Scientist: The target is a diguanylate cyclase from Paenibacillus: MNEQPNKRRFFRLKLQRPLGAELRMVGVHDSHTVTRTMKTALLDLSAGGARFIATGPLPDEKHLLVELRFTALGRDYKPLGVIVRTVDTGGHPQYCAQFSLDEQDTATLASVINQLSIKLRRSPVLSSCSFVPEEELEGLGPF

The starting minibinder is: NEELEEEEEKLERIIAEKAYYIVRYLNQFYLHVRKAKEAKAAGDEDEYKEQVELAGAFFKSFLETIVAYAKVTEEYKEVRRRRRRSQ

A model of the two together, with the target as the first chain:
Amino acid sequence: MNEQPNKRRFFRLKLQRPLGAELRMVGVHDSHTVTRTMKTALLDLSAGGARFIATGPLPDEKHLLVELRFTALGRDYKPLGVIVRTVDTGGHPQYCAQFSLDEQDTATLASVINQLSIKLRRSPVLSSCSFVPEEELEGLGPF
Amino acid sequence: NEELEEEEEKLERIIAEKAYYIVRYLNQFYLHVRKAKEAKAAGDEDEYKEQVELAGAFFKSFLETIVAYAKVTEEYKEVRRRRRRSQ
């Protein structure tokens, strides 16, 4: 067993109904302010990262740190991540975040994503998840 | 008075939030240092460089948050002194 290829590729779940998440801009600090938040909508999710629509632009900084808070299958998740890519769509901007998780948290998130993929085959929306309500979908623009 | 009470509560929330992220940033810094050492041992220079950059990003945020925490803590103590004097 002289060689082991890197096999840490994560299943990426594409979400027909975007999953609502609160983004906290943890990489920009001022001693006098509470951390800014904004609503986002996850378009795909894996144990290694997410692609999402933001309701406003993020600072253009290398390695911008964010925290994405969302609910999946009755549990709350708040991975820290680094913004690694921006897609300018002319409407609400899209970003990709790479999660910074240890092995235990990565395995936990991978497990819930796998369970979610199975349950979503029967219904595109689950009450145990923070999916964007239908009445809010128009505010996201095309995606 | 009510203004001082509101300010004290706001500062308590800010202090708690900064303390929470100080711990998170430090944990992520150690995580990426470990991954950088593993990449170096494996001879993966691209992964090593990426992990060093990530470790640096978390360490920078850790230091910035410690500075902000110290400043907010000083303001909190002053607000508490003003409230005691007004009682």

All structures and binding effects here come from computation rather than measurement.

Does the binder substitution A68Y leave binding unchanged?

Colleague: No, predicted binding drops sharply. A68, on the binder's second helix, rests against target S31, whereas tyrosine finds no lasting partner. Binder K18 and Y25 also lose hydrogen bonds to the target backbone, and R34 loses its salt bridge to target E103. The large ring may shift the whole binder, so A68 stays.

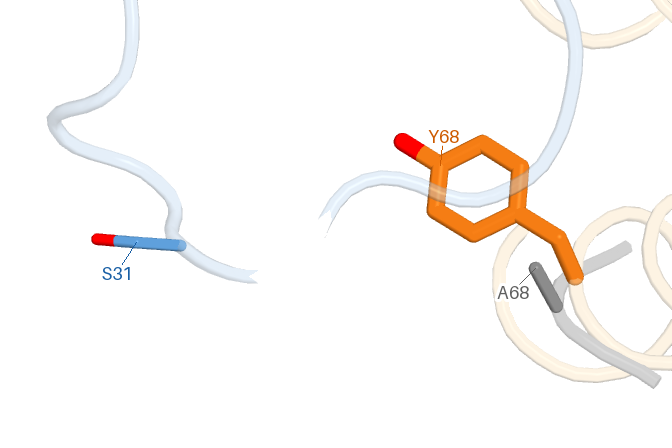
Binder A68Y beside target S31, with the old side chain gray, the new one orange and target residues blue. Throughout, dashed lines are the polar contacts of just the one model drawn; the text goes by what most predictions agree on, which may be fewer bonds.

Scientist: What do L54V, F58M and S61L together do to binding?

Colleague: They greatly weaken it in the prediction. On the second helix, L54 touches target V82, F58 sits against target L65, V82 and S100, and S61 only grazes the surface. The variant has no reliable bound position. Reshaping this greasy patch may spoil the fit, but no single substitution can be blamed.

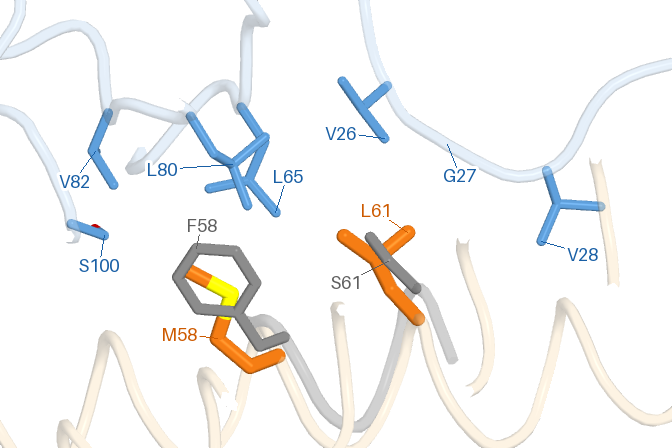
Binder F58M and S61L near target L65, V82 and S100.

Scientist: Does the variant with Y21A, R24I and Q28R still hold onto the target as well as the baseline?

Colleague: No, it is predicted to hold far less well. On the first helix, Y21 lies against target V26 and hydrogen-bonds to E67, binder R24 forms a salt bridge with that same glutamate, and Q28 hydrogen-bonds to target S100. No convincing complex emerges, plausibly because alanine and isoleucine cannot supply those polar interactions.

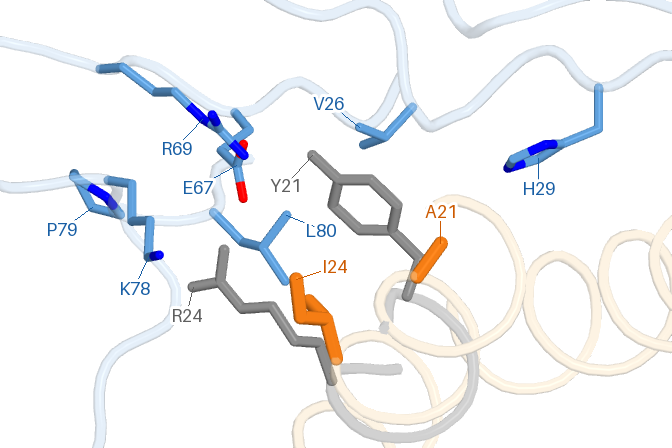
Binder Y21A and R24I, overlaid on the baseline pose, near target V26, E67 and K78.

Scientist: Does E17D make the association less stable?

Colleague: No, the modelled association becomes more stable, and this variant is now the baseline. The shorter acid, on the first helix, keeps the salt bridge to target R24 and the hydrogen bonds to target T35, while its packing moves from T35 to V34. Binder K18 gains a hydrogen bond to the backbone of target T33. Aspartate may seat the helix better against this strand, although binder E38 now lies near the like-charged target E103.

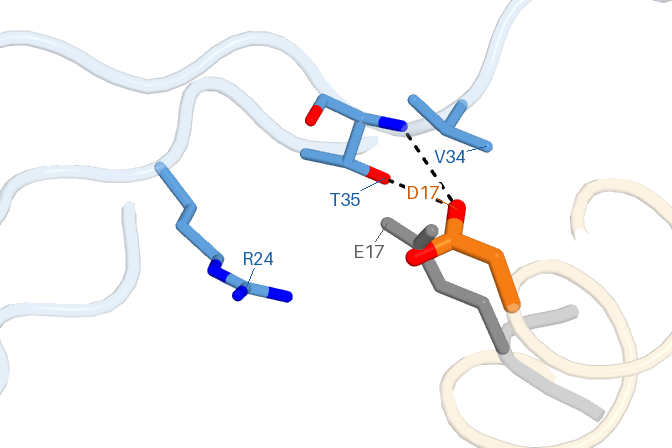
Binder E17D with target R24, V34 and T35.

Scientist: Is binding lost when A68L is added to that baseline?

Colleague: Yes, predicted binding declines steeply. Alanine fits against target S31, but the leucine variant cannot be placed with confidence. Taken with tyrosine, this suggests that the position has little room for bulk.

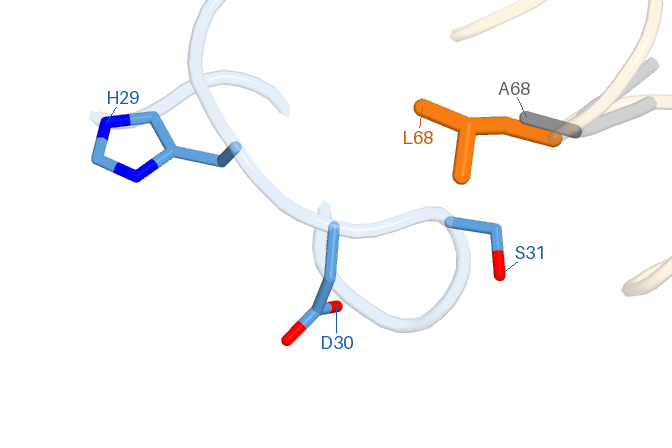
Binder A68L, overlaid on the baseline pose, near target H29, D30 and S31.

Scientist: Do Y21K, A57L and S61H leave binding unchanged?

Colleague: No, computed binding goes far down. In the baseline, Y21 covers target V26, T35 and E67, A57 meets target H63, and S61 brushes target L65. The new contacts are uncertain. Lysine could pair with a glutamate but lacks the ring's broad surface, which may matter, though this step does not isolate it.

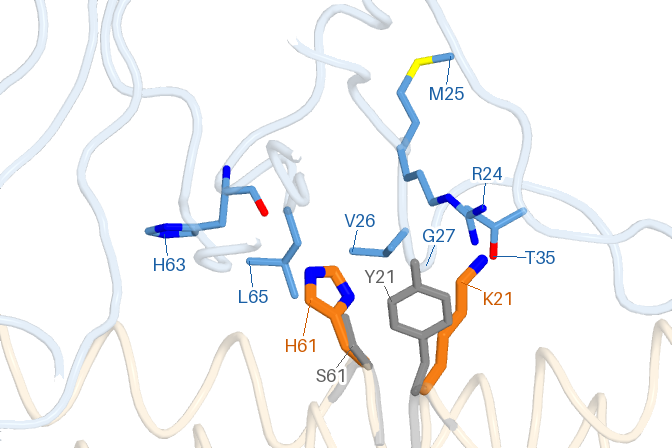
Binder Y21K and S61H, overlaid on the baseline pose, near target V26, T35, H63 and L65.

Scientist: What does R24D alone do to binding?

Colleague: It severely weakens predicted binding. The binder's arginine pairs with target E67, hydrogen-bonds to the backbone of target K78 and lies along L80. With aspartate, no clear binding mode remains. It is probably too short for those contacts, and its negative charge would face another acid.

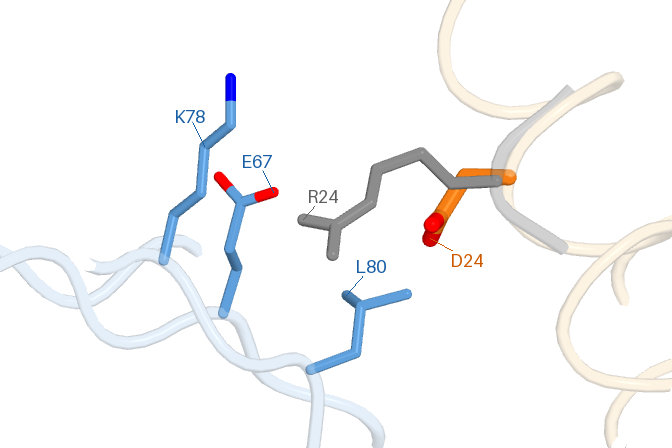
Binder R24D, overlaid on the baseline pose, with target E67, K78 and L80.

Scientist: With Y25H, E38K and A57T, does the binder hold on as well as before?

Colleague: No, its expected hold is much poorer. Binder Y25 normally presses on target V26 and hydrogen-bonds to the backbone of G27, while binder A57 touches target H63. The variant's placement is unresolved. E38K should in principle relieve repulsion from target E103, so any benefit may be outweighed by the more polar side chains at 25 and 57.

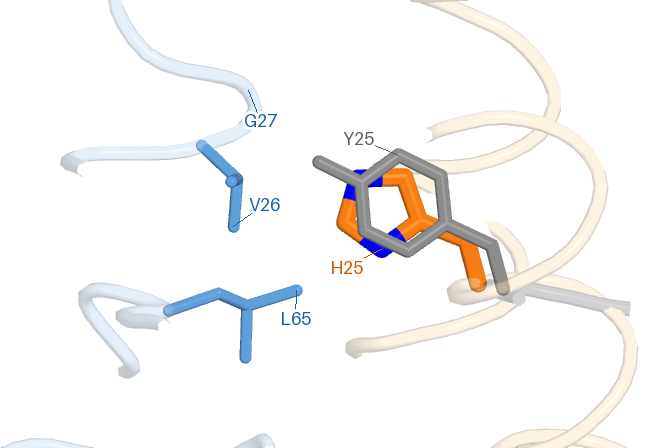
Binder Y25H, overlaid on the baseline pose, with target V26, G27 and L65.

Scientist: Do K10R, I14T and I66T make the association less stable?

Colleague: Yes, it is predicted to be far less stable. Binder I14 leans on target H32 and T33, while binder K10 hardly reaches the target and I66 has no regular contact. No dependable pose shows what replaces them. Exchanging isoleucines for threonines might cost hydrophobic packing both at the interface and within the binder.

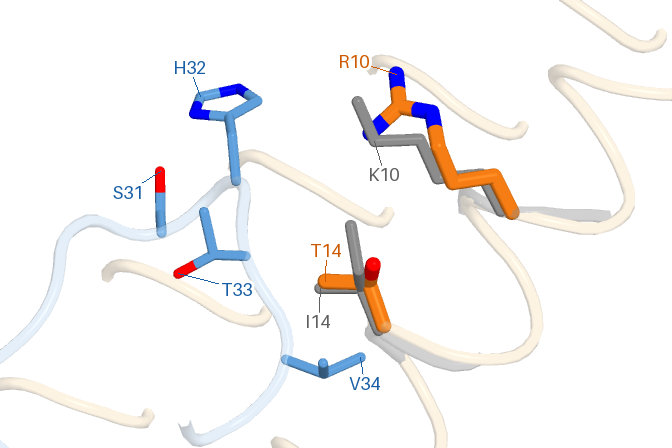
Binder I14T and K10R, overlaid on the baseline pose, near target H32, T33 and V34.

Scientist: Is binding lost with Y20H?

Colleague: Yes, modelled binding falls a long way. Y20, on the first helix, hydrogen-bonds to target E67, and the histidine variant has no well-defined position on the target. Its shorter side chain may not reach the glutamate.

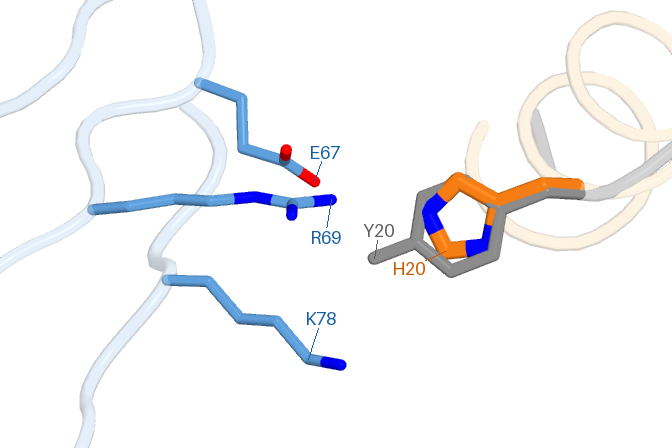
Binder Y20H, overlaid on the baseline pose, with target E67, R69 and K78.

Scientist: Does Y20A leave binding unchanged from the baseline?

Colleague: No, predicted binding again plunges. Alanine has no group to bond with target E67, and the bound arrangement is uncertain. Since neither a smaller ring nor a methyl group serves, tyrosine's reach and hydroxyl probably matter.

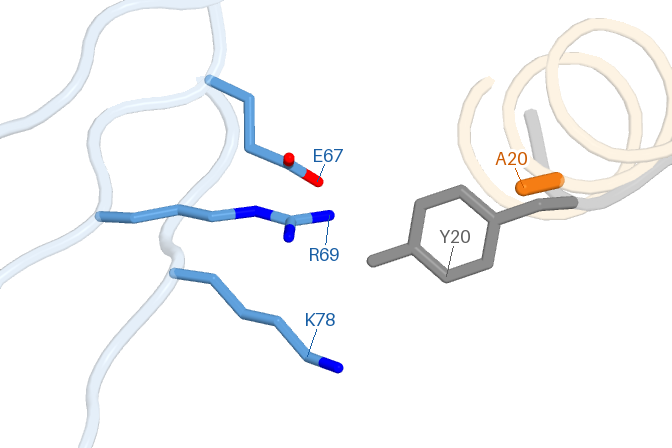
Binder Y20A, overlaid on the baseline pose, with target E67, R69 and K78.

Scientist: What does Y20H do in combination with Y25F and D46Y?

Colleague: The set greatly weakens computed binding. Besides altering Y20, it removes the hydroxyl of binder Y25, which likely makes the bond to target G27. Binder D46 has no steady partner on the target. The new contacts cannot be trusted, and because Y20H is damaging alone, this step says little about the other substitutions.

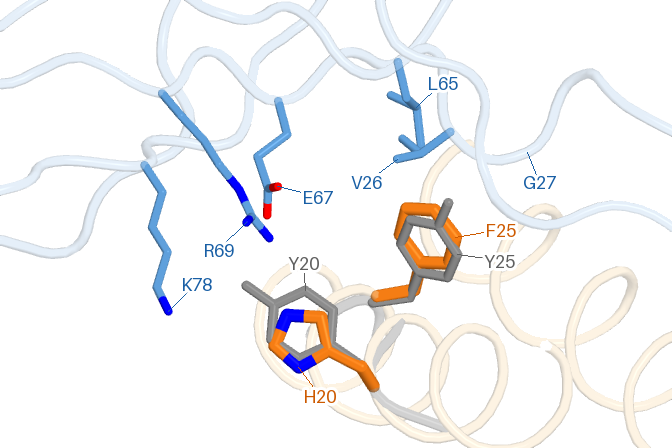
Binder Y25F and Y20H, overlaid on the baseline pose, near target V26, G27 and E67.

Scientist: Does the R13V variant still hold onto the target as well?

Colleague: No, it is predicted to hold much less well. R13, on the first helix, only skims target V34, and valine makes no persistent contact. Yet binder D17 loses its hydrogen bonds to target T35, and K18 loses its bond to target T33. A salt bridge appears between binder E47 and target K7, but apparently does not compensate. A peripheral residue may help position its neighbours.

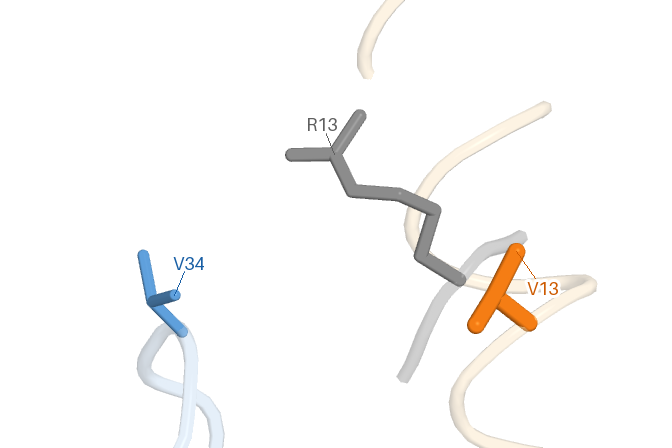
Binder R13V beside target V34.

Scientist: Does A70R make the association less stable?

Colleague: Yes, much less stable in the prediction. A70, on the second helix, has no sustained contact with the target, and the variant gives no credible pose, so the contacts do not explain the result.

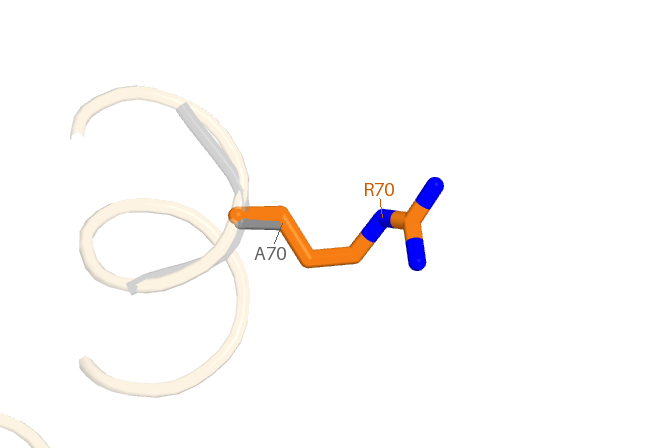
Binder A70R, overlaid on the baseline pose, with no target residue near enough to draw.

Scientist: Is binding lost with R24Y, L31H and E64L?

Colleague: Yes, expected binding declines heavily. Tyrosine cannot reproduce binder R24's salt bridge to target E67. Binder L31 normally rests on target L101 and D102, and E64 lightly touches target G27. Where the new side chains sit is unclear. Losing the positive charge is an explanation consistent with R24D and R24I, though the other substitutions may contribute.

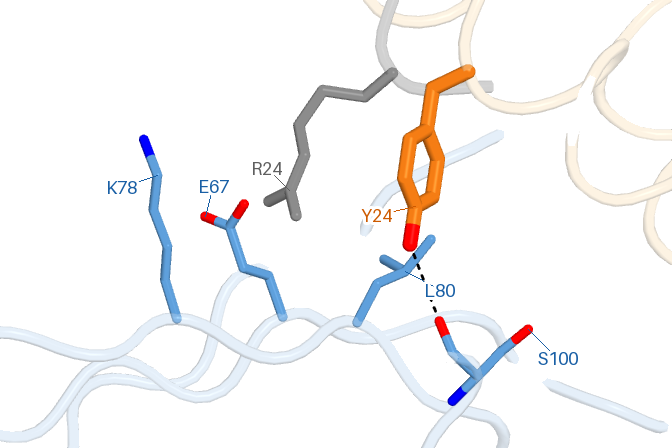
Binder R24Y with target E67, K78, L80 and S100.

Scientist: Do K18L, L31I and A57I leave binding unchanged?

Colleague: No, predicted binding goes up, and all three join the baseline. L18 gives up lysine's contact with target S31 and its bond to T33, only brushing V26 and T33. I31 keeps the contact with target D102 but not L101. I57 reaches target L65 as well as H63. Elsewhere, binder Y20 gains packing on target E67 and Y25 on target L80, while I14 moves from target H32 and T33 to V34, which binder D17 leaves. Better hydrophobic packing may explain the gain, but no substitution earns the credit alone. Bulk at 57 is no guarantee, since leucine and threonine there belong to much poorer combinations.

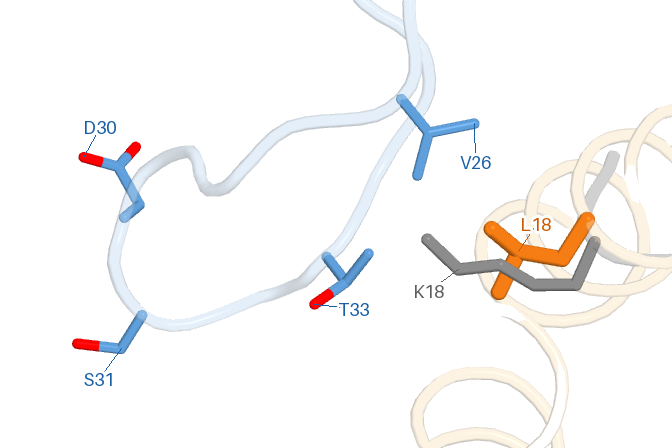
Binder K18L near target V26, D30, S31 and T33.

Scientist: Which design is best overall?

Colleague: The one carrying E17D, K18L, L31I and A57I. It has a confidently modelled interface and is predicted to bind far better than the start: NEELEEEEEKLERIIADLAYYIVRYLNQFYIHVRKAKEAKAAGDEDEYKEQVELAGIFFKSFLETIVAYAKVTEEYKEVRRRRRRSQ

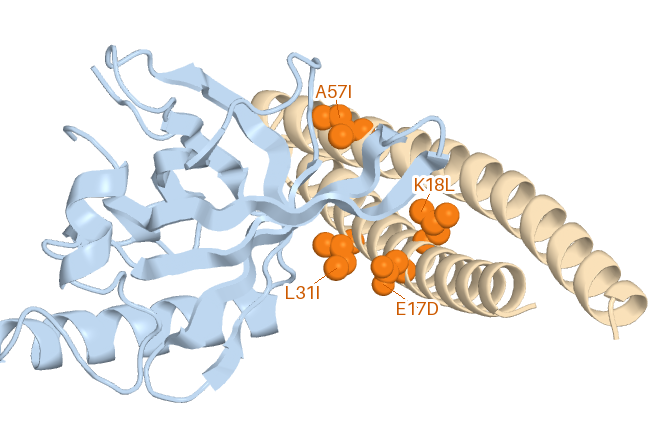
The final complex, with the target pale blue, the binder pale orange and side chains that differ from the start as orange spheres.

Scientist: So what does this target want from a binder?

Colleague: The predictions favor a first helix that surrounds target E67 with tyrosines at 20 and 21 and arginine at 24. Single substitutions support Y20 and R24 directly, along with the short acid D17 beside target T35. Further along, the binder's polar Q28 and H32 hydrogen-bond to target S100, and its R34 pairs with target E103.

They also favor covering the target's hydrophobic strand residues V26, L65, L80 and V82 with aromatic or branched side chains, here binder Y21, Y25, I57 and F58, although those positions change only in combinations. They disfavor bulk at binder position 68, an acid at 24, and histidine or alanine at 20. Binder R13 and A70 are also best kept, because a position with little or no target contact can still matter greatly to predicted binding.